# Mutations at the interface of an antibody Fv with ribosomal protein bL28

The target is bL28, a protein of the large ribosomal subunit.

Target sequence: MSRVCEITGKSPMTGNNVSHSQRHTKRRFLPNLQEKSMFSETLNRMVSLRLSTNAMRTIDKFGGFDAFMLNVKNRNTETFSTAAKRLRKLVIKKSSEEN

Starting antibody Fv: VH: EVQLVQSGAEVKKPGSSVKVSCKASGGTFSGYAVSWVRQAPGQGLEWMGGIYVGIGLANYAQKFQGRVTITADESTSTAYMELSSLRSEDTAVYYCARHAKGYKTYLDSWGQGTLVTVSS VL: NFMLTQPHSVSESPGKTVTISCTRSSGSIGRGNVYWYQQRPGSAPTTVIYRNDKRPSGVPDRFSGSIDSSSNSASLTISGLKTEDEADYYCQSALRSRLYLVFGGGTKLTVL

Here is the predicted structure of the unmutated complex.
Amino acid sequence: MSRVCEITGKSPMTGNNVSHSQRHTKRRFLPNLQEKSMFSETLNRMVSLRLSTNAMRTIDKFGGFDAFMLNVKNRNTETFSTAAKRLRKLVIKKSSEEN
Amino acid sequence: EVQLVQSGAEVKKPGSSVKVSCKASGGTFSGYAVSWVRQAPGQGLEWMGGIYVGIGLANYAQKFQGRVTITADESTSTAYMELSSLRSEDTAVYYCARHAKGYKTYLDSWGQGTLVTVSS
Amino acid sequence: NFMLTQPHSVSESPGKTVTISCTRSSGSIGRGNVYWYQQRPGSAPTTVIYRNDKRPSGVPDRFSGSIDSSSNSASLTISGLKTEDEADYYCQSALRSRLYLVFGGGTKLTVL
């Protein structure tokens, strides 16, 4: 089964095959993917996505799931999974209903 | 448990500026939003603006647009609110408040407040 | 943008129940979450209700929150009223499309 980060599109077997030291030093540098549950205030429920450590940190930097989905640039959503794109559309739709 | 500690009271003349600081102790602003809320004597709470600290994205209430600047320094866990062109109507207690993690709406930690008095 | 309207003051006797309303001027109250803050004289606000009807740790269960779609309002209900509950109470919500908070005008609760 192929596992990919639903925000970055990266899999455990990509992006980390080579280091500057170029040795077989744990080229098993795979992104650490976790199923992450996050509360969405906008959707008033828990949402879950398979995320790398980088994706979790990025979401946290924005101030959480809703803030991330509302403030991430459209061009940076090209790597989102189908589920992540659907959740973003839902968050945007629900946010629009109050304005 | 985070504690928000604000700078001390200030007395200002009309036309001047004030900059109030708000430091997170026992916690951080990293990954949070921070709001500034003021309260004139005998009046209600009034939202002035807020900032998503990690991305430096600030937004302001229309009433204060052009006079208020909200910033944050993630490395020192300190948020700032600067209000310019002060008038007597700006006499108020100014609160900082940190949003609950992942909330745009919920203010779960408040500073002690900073009294700013504007008088000639 | 919308406004949140609260009664200016309410009063009730110790041991009784009081309800403070918070009416939203435009758009549905049910589409957002409502938060309630208590403020005693000289102190910063503290939360008594979050996400419409939930209590933070340490808030007595005699505080409750509710939403009424038909009147487009939220309510804070305090049962078993104590003299220490005498304070100002604010409801609060937000625009959903960006960081923008809206407070109600506040309600002074007097316990007689």

The site includes the target's strand and loop residues from Phe39 to Asn44, a largely helical stretch from Asp60 to Asn71, and the C-terminal end from Lys94 to Asn99. Binder residues are prefixed H: (heavy chain) or L: (light chain), target residues have no prefix, and numbering is sequential along each chain. All structures and effects on binding are a model's predictions, not measurements. Each mutant is made from, and compared with, the best design so far, called the incumbent.

## L:Arg31Tyr

L:Arg31, in CDR-L1, forms a salt bridge with Glu97. With tyrosine installed, the Fv is predicted to be an equivalent binder, and the incumbent stays. The ring still rests against Glu97, which suggests that the charge pair is dispensable.

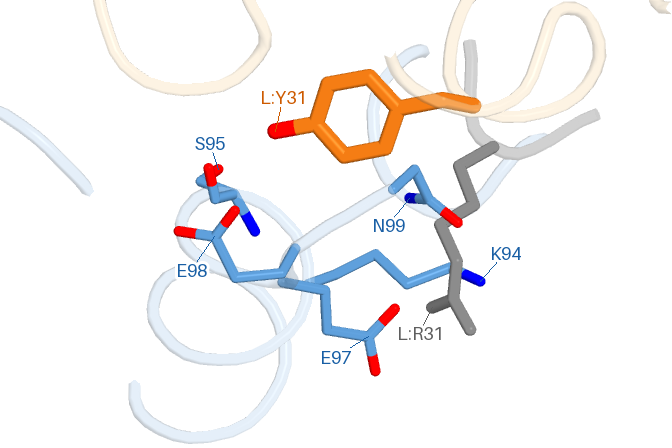
L:Arg31Tyr near Glu97 and Glu98, with the old side chain gray, the new one orange and target residues blue. Dashes in these pictures mark polar contacts in a single prediction; the text counts only contacts that most of the models share.

## L:Asn33Phe, L:Arg51Lys and L:Ser97Asp

L:Asn33 (CDR-L1) grazes Glu41 and Asn44, L:Arg51 (CDR-L2) lies against Phe39, and L:Ser97 (CDR-L3) brushes Ser95. Following these mutations, the complex shows severely impaired predicted binding, and none is kept. No reliable pose emerges. Aspartate may be unwelcome near the target's acidic C-terminus, but its effect is not isolated.

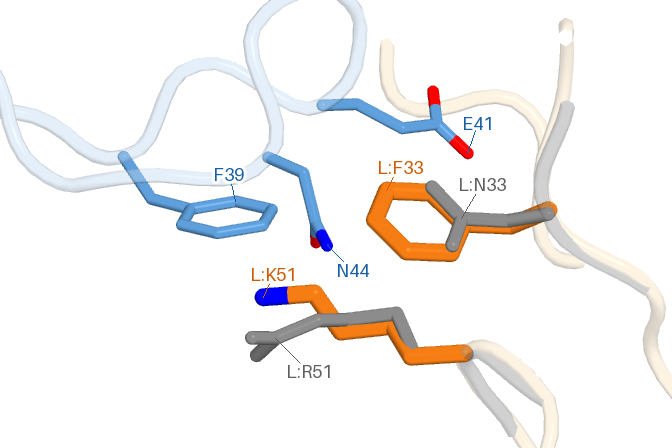
L:Arg51Lys and L:Asn33Phe overlaid on the incumbent's pose, with Phe39, Glu41 and Asn44.

## L:Arg51Phe

Here the arginine against Phe39 is replaced alone. The thing to know about L:Arg51Phe is that it leaves the predicted interaction about as strong, so the incumbent stays. The ring finds no stable contact and L:Tyr35 loses its hydrogen bond to Glu41, but a new one from H:Lys104 to Thr42 may help compensate.

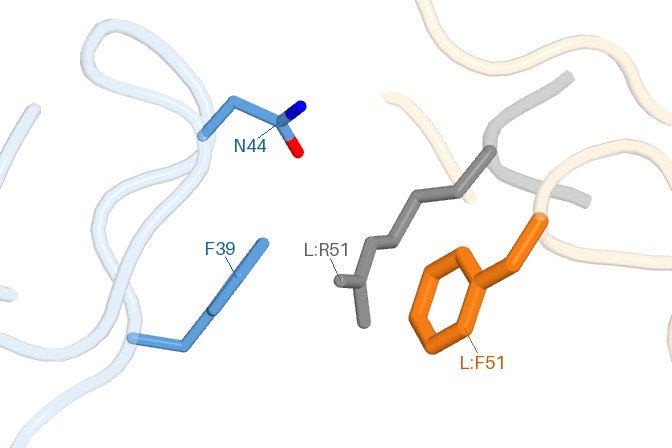
L:Arg51Phe with Phe39 and Asn44.

## H:Tyr52Leu, L:Arg51His and L:Leu95Ala

H:Tyr52 (CDR-H2) covers Ala67, L:Arg51 meets Phe39, and L:Leu95 (CDR-L3) just reaches Glu98 and Asn99. With these mutations installed, the Fv is predicted to be a far inferior binder and is set aside. Its placement is uncertain. All three side chains shrink, so lost packing is a plausible cause.

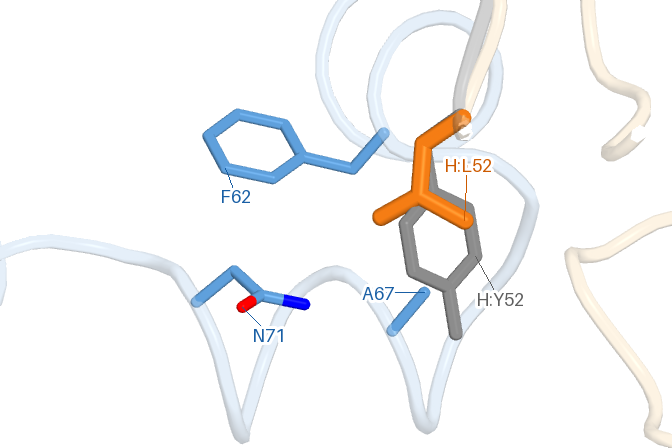
H:Tyr52Leu overlaid on the incumbent's pose, with Phe62, Ala67 and Asn71.

## H:Gly31Asp, H:Leu57Phe and L:Arg51Lys

H:Gly31 (CDR-H1) skims Asp60 and Gly63, H:Leu57 (CDR-H2) lightly meets Asn71, and L:Arg51 rests on Phe39. Following these mutations, modelled binding is greatly impaired, and the incumbent stays. The model cannot place this mutant with confidence. Repulsion between the new aspartate and Asp60 is possible, though either other mutation could contribute.

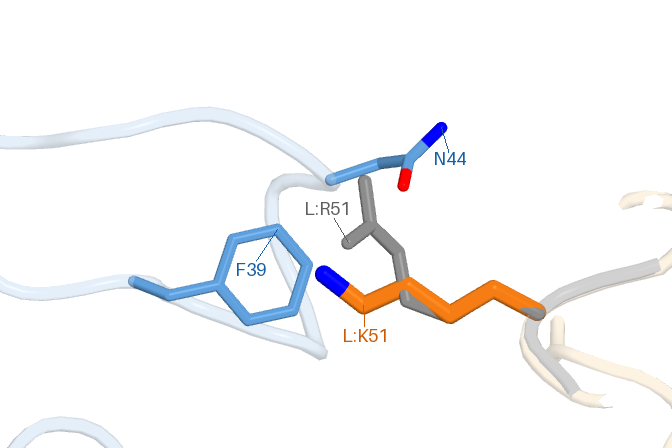
L:Arg51Lys overlaid on the incumbent's pose, with Phe39 and Asn44.

## H:Gly31His, H:Tyr52Lys and H:Leu57Asn

H:Tyr52 sits against Ala67, while H:Gly31 only borders Asp60 and Gly63, and H:Leu57 borders Asn71. The point about this combination is that it weakens the predicted interaction, so it is dropped. Histidine reaches Asp60 and Lys61, but neither lysine nor asparagine holds a contact, and H:Ile55 leaves Lys61. Lost hydrophobic packing may outweigh what histidine adds.

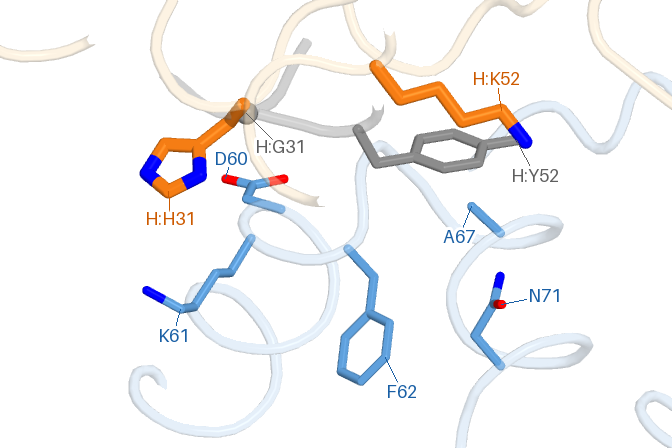
H:Gly31His and H:Tyr52Lys with Asp60, Lys61, Phe62, Ala67 and Asn71.

## H:Lys104Gln

H:Lys104, in CDR-H3, hydrogen bonds to Glu41 through its backbone. With glutamine installed, the Fv is predicted to be a superior binder and becomes the incumbent. The backbone bond persists, while H:Thr105 now presses against Glu41 and L:Ser97 against Ser95. A shorter, neutral side chain may let the loops settle closer, although its own contacts do not explain the gain.

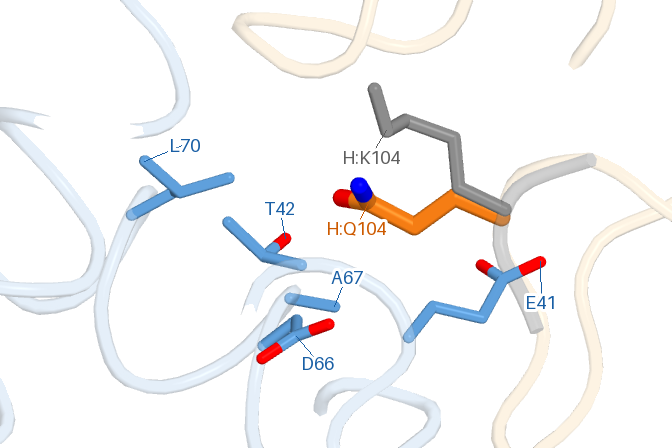
H:Lys104Gln with Glu41, Thr42, Asp66, Ala67 and Leu70.

## H:Gly31Thr

H:Gly31 makes only glancing contact with Asp60 and Gly63. Following its mutation to threonine, the complex shows impaired predicted binding, and glycine stays. Threonine leans on Asp60, and the salt bridge from H:Lys101 to that aspartate disappears. Added bulk here seems to disturb neighboring contacts, as it may have in the histidine mutant.

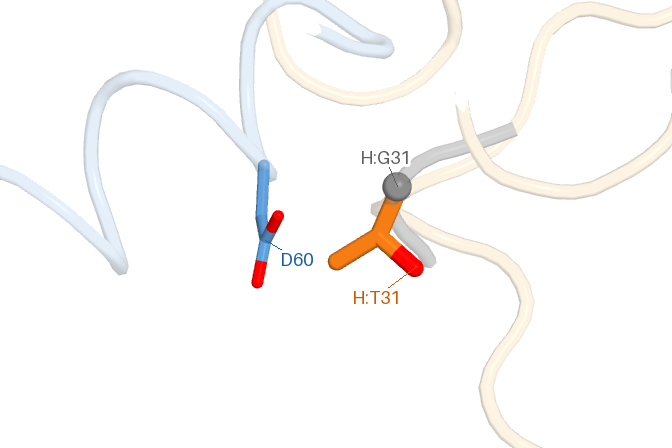
H:Gly31Thr with Asp60.

## H:Lys101Tyr, H:Thr105Glu and L:Arg31Trp

In CDR-H3, H:Lys101 pairs with Asp60 and H:Thr105 hydrogen bonds to Glu41, while in the light chain L:Arg31 pairs with Glu97. The thing to know about these mutations is that together they greatly weaken the predicted interaction, and none is retained. The pose is unresolved. Removing two positive charges and adding a carboxylate beside Glu41 probably suits this acidic surface poorly.

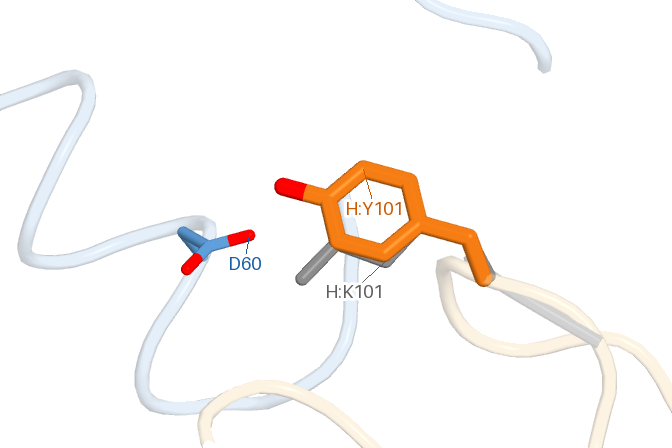
H:Lys101Tyr overlaid on the incumbent's pose, with Asp60.

## H:Gly54Gln

H:Gly54, in CDR-H2, scarcely contacts Lys61. With glutamine installed, the Fv is expected to be a far inferior binder, so glycine remains. There is no dependable pose to inspect, but the loop may need a backbone shape that favors glycine, or may lack room for a side chain.

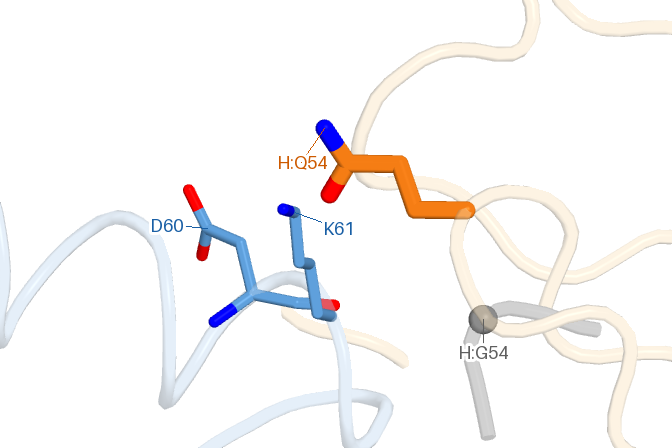
H:Gly54Gln with Asp60 and Lys61.

## H:Lys101Tyr, L:Asn33Tyr and L:Ala94Ser

H:Lys101 bridges to Asp60, while L:Asn33 grazes Glu41 and L:Ala94 (CDR-L3) grazes Glu98. Following these mutations, computed binding is severely impaired, and the incumbent stays. No trustworthy pose results. H:Lys101Tyr is common to two poor mutants, which makes it a suspect without establishing it as the cause.

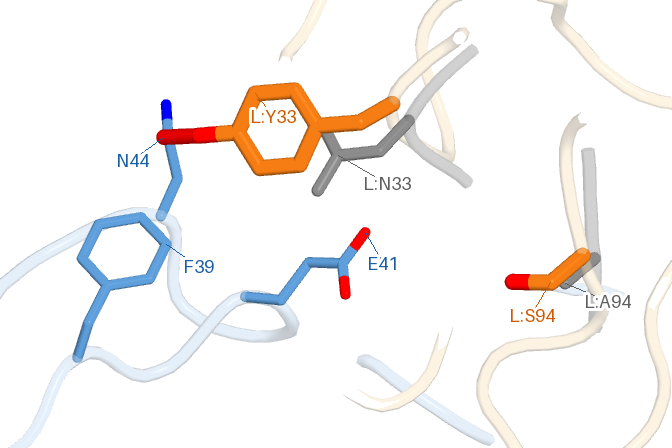
L:Asn33Tyr and L:Ala94Ser with Phe39, Glu41 and Asn44.

## H:Tyr103Ser

H:Tyr103, in CDR-H3, lies across Phe39 and Glu41. The point about H:Tyr103Ser is that it strengthens the predicted interaction, and it joins H:Lys104Gln in the incumbent. Serine hydrogen bonds to Glu41, although L:Tyr35 stops doing so. H:Gln104 gains contact with Ala67, as does L:Arg96 with Lys94. A small hydroxyl donor probably suits the carboxylate better than a bulky ring and permits a closer approach.

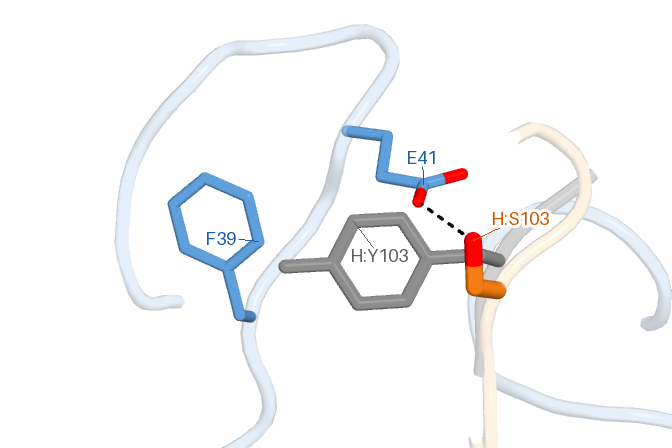
H:Tyr103Ser with Phe39 and Glu41.

## H:Phe29Leu, L:Arg31Tyr and L:Asn33Phe

H:Phe29 (CDR-H1) has no lasting target contact, L:Arg31 touches Glu97 and hydrogen bonds to its backbone, and L:Asn33 skims Glu41 and Asn44. With these mutations installed, the Fv is predicted to be a superior binder, and all three are carried forward.

L:Phe33 fits against Phe39, Glu41 and Asn44, L:Tyr31 rests on Glu98, and H:Leu29 stays out of the interface. The phenylalanine may cover surface vacated by H:Tyr103, but no mutation is isolated here. Its earlier appearance in a much poorer mutant suggests that context matters.

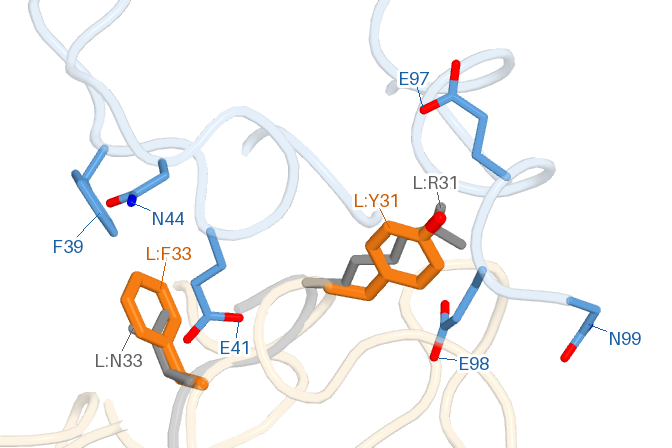
L:Arg31Tyr and L:Asn33Phe with Phe39, Glu41, Asn44, Glu97 and Glu98.

## H:Ile55Asp, L:Tyr31Asn and L:Ser97Leu

H:Ile55 (CDR-H2) nestles against Lys61 and Phe62, and L:Tyr31 against Glu98. L:Ser97 touches Ser95 and bonds to Glu98 through its own backbone. Following these mutations, the complex shows greatly impaired predicted binding, and the incumbent stays.

H:Asp55 trades the packing for a hydrogen bond between its backbone and that of Lys61. L:Asn31 hardly reaches Glu98, and L:Leu97 keeps Ser95 but loses the bond to Glu98. H:Lys101 regains its salt bridge with Asp60, but L:Arg96 comes near the like charge of Lys94. Losses at both patches probably outweigh the new polar contacts.

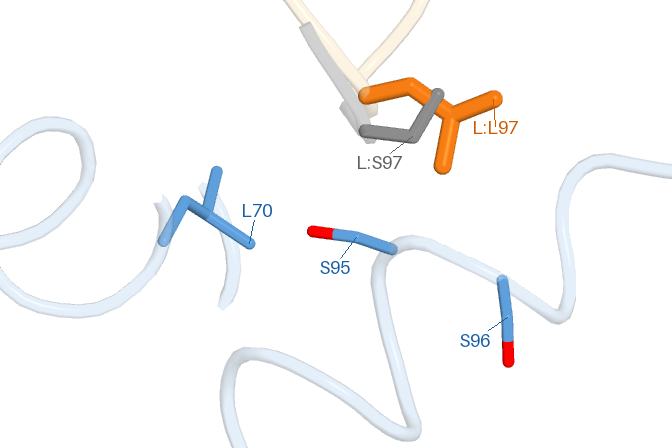
L:Ser97Leu with Leu70, Ser95 and Ser96.

## H:Thr105Tyr

H:Thr105 lies against Glu41 and hydrogen bonds to it. The thing to know about tyrosine here is that it leaves predicted binding essentially as it is, so threonine stays. The ring still contacts Glu41, but the hydrogen bond goes and H:Gln104 leaves Ala67. The larger surface may offset those losses.

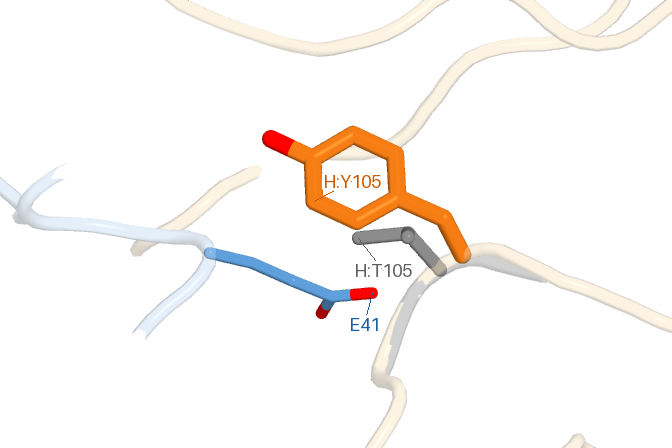
H:Thr105Tyr with Glu41.

## H:Gly54Arg, H:Ser103Pro and L:Ser97Phe

H:Gly54 brushes Lys61, H:Ser103 hydrogen bonds to Glu41, and L:Ser97 engages Ser95 and Glu98. With these mutations installed, the Fv is predicted to be a far inferior binder and is discarded. Its position on the target is uncertain. Losing the glycine could suffice, judging by H:Gly54Gln, and proline also removes the hydroxyl that meets Glu41.

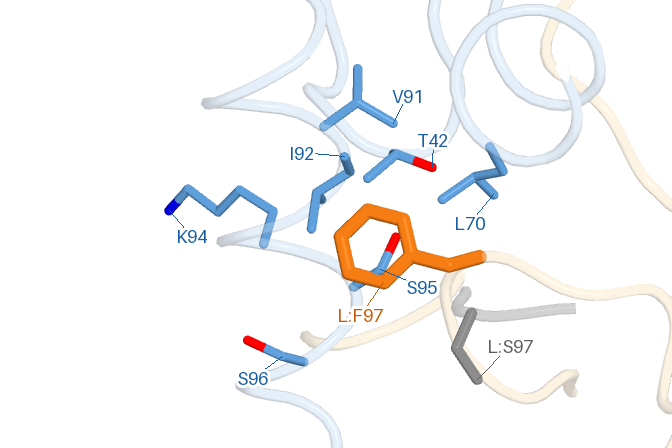
L:Ser97Phe overlaid on the incumbent's pose, with Thr42, Leu70, Lys94 and Ser95.

## L:Tyr35His

L:Tyr35, in CDR-L1, now makes only marginal contact with Glu41. Following its mutation to histidine, the complex shows roughly unchanged predicted binding, and the incumbent stays. Histidine holds no contact and H:Gln104 leaves Ala67, but Glu41 gains a salt bridge from L:Arg51 and a hydrogen bond from the H:Thr105 backbone. These shifts appear to balance.

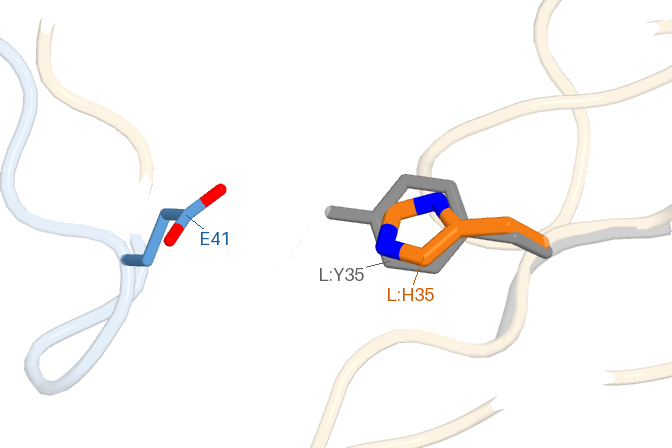
L:Tyr35His with Glu41.

## The resulting design and the target's preferences

The best design of the series carries H:Phe29Leu, H:Tyr103Ser, H:Lys104Gln, L:Arg31Tyr and L:Asn33Phe. It is predicted to bind far better than the starting Fv, with a confidently modelled interface.

Final sequence: VH: EVQLVQSGAEVKKPGSSVKVSCKASGGTLSGYAVSWVRQAPGQGLEWMGGIYVGIGLANYAQKFQGRVTITADESTSTAYMELSSLRSEDTAVYYCARHAKGSQTYLDSWGQGTLVTVSS VL: NFMLTQPHSVSESPGKTVTISCTRSSGSIGYGFVYWYQQRPGSAPTTVIYRNDKRPSGVPDRFSGSIDSSSNSASLTISGLKTEDEADYYCQSALRSRLYLVFGGGTKLTVL

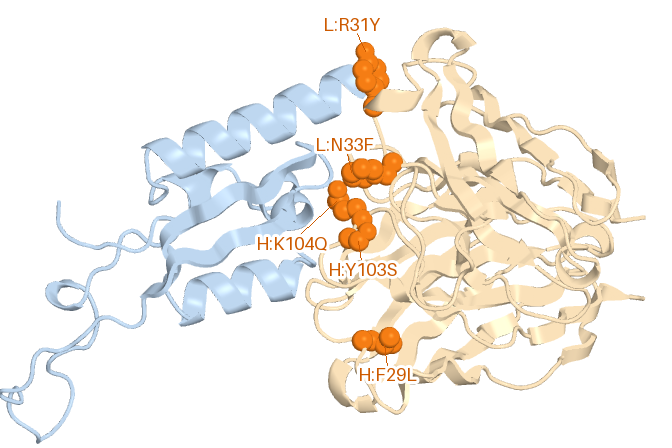
The whole final complex, with the target pale blue, the binder pale orange and side chains that differ from the start as orange spheres.

The predictions favor compact, neutral hydrogen-bond donors around Glu41: the hydroxyls of H:Ser103 and H:Thr105, together with the backbone of H:Gln104. Beside them, the aromatic L:Phe33 covers Phe39 and Asn44, though its benefit is seen only in combination. On the helical stretch, the favored side chains are hydrophobic or aromatic, with H:Tyr52 on Ala67, H:Ile55 on Lys61 and Phe62, and H:Leu57 on Asn71. At the target's C-terminus, L:Arg96 provides a salt bridge to Glu98 and backbone hydrogen bonds, supported by a small L:Ser97 and by packing from L:Leu95 and L:Tyr31.

H:Thr105Tyr, L:Tyr35His and L:Arg51Phe are each tolerated without predicted gain. The clearest thing to avoid is adding a side chain at H:Gly54 or, less severely, at H:Gly31. On weaker evidence from combined mutations, the predictions also disfavor placing carboxylates near Glu41, Asp60 or the acidic C-terminus, replacing H:Lys101 with tyrosine, enlarging L:Ser97, and stripping hydrophobic packing from CDR-H2.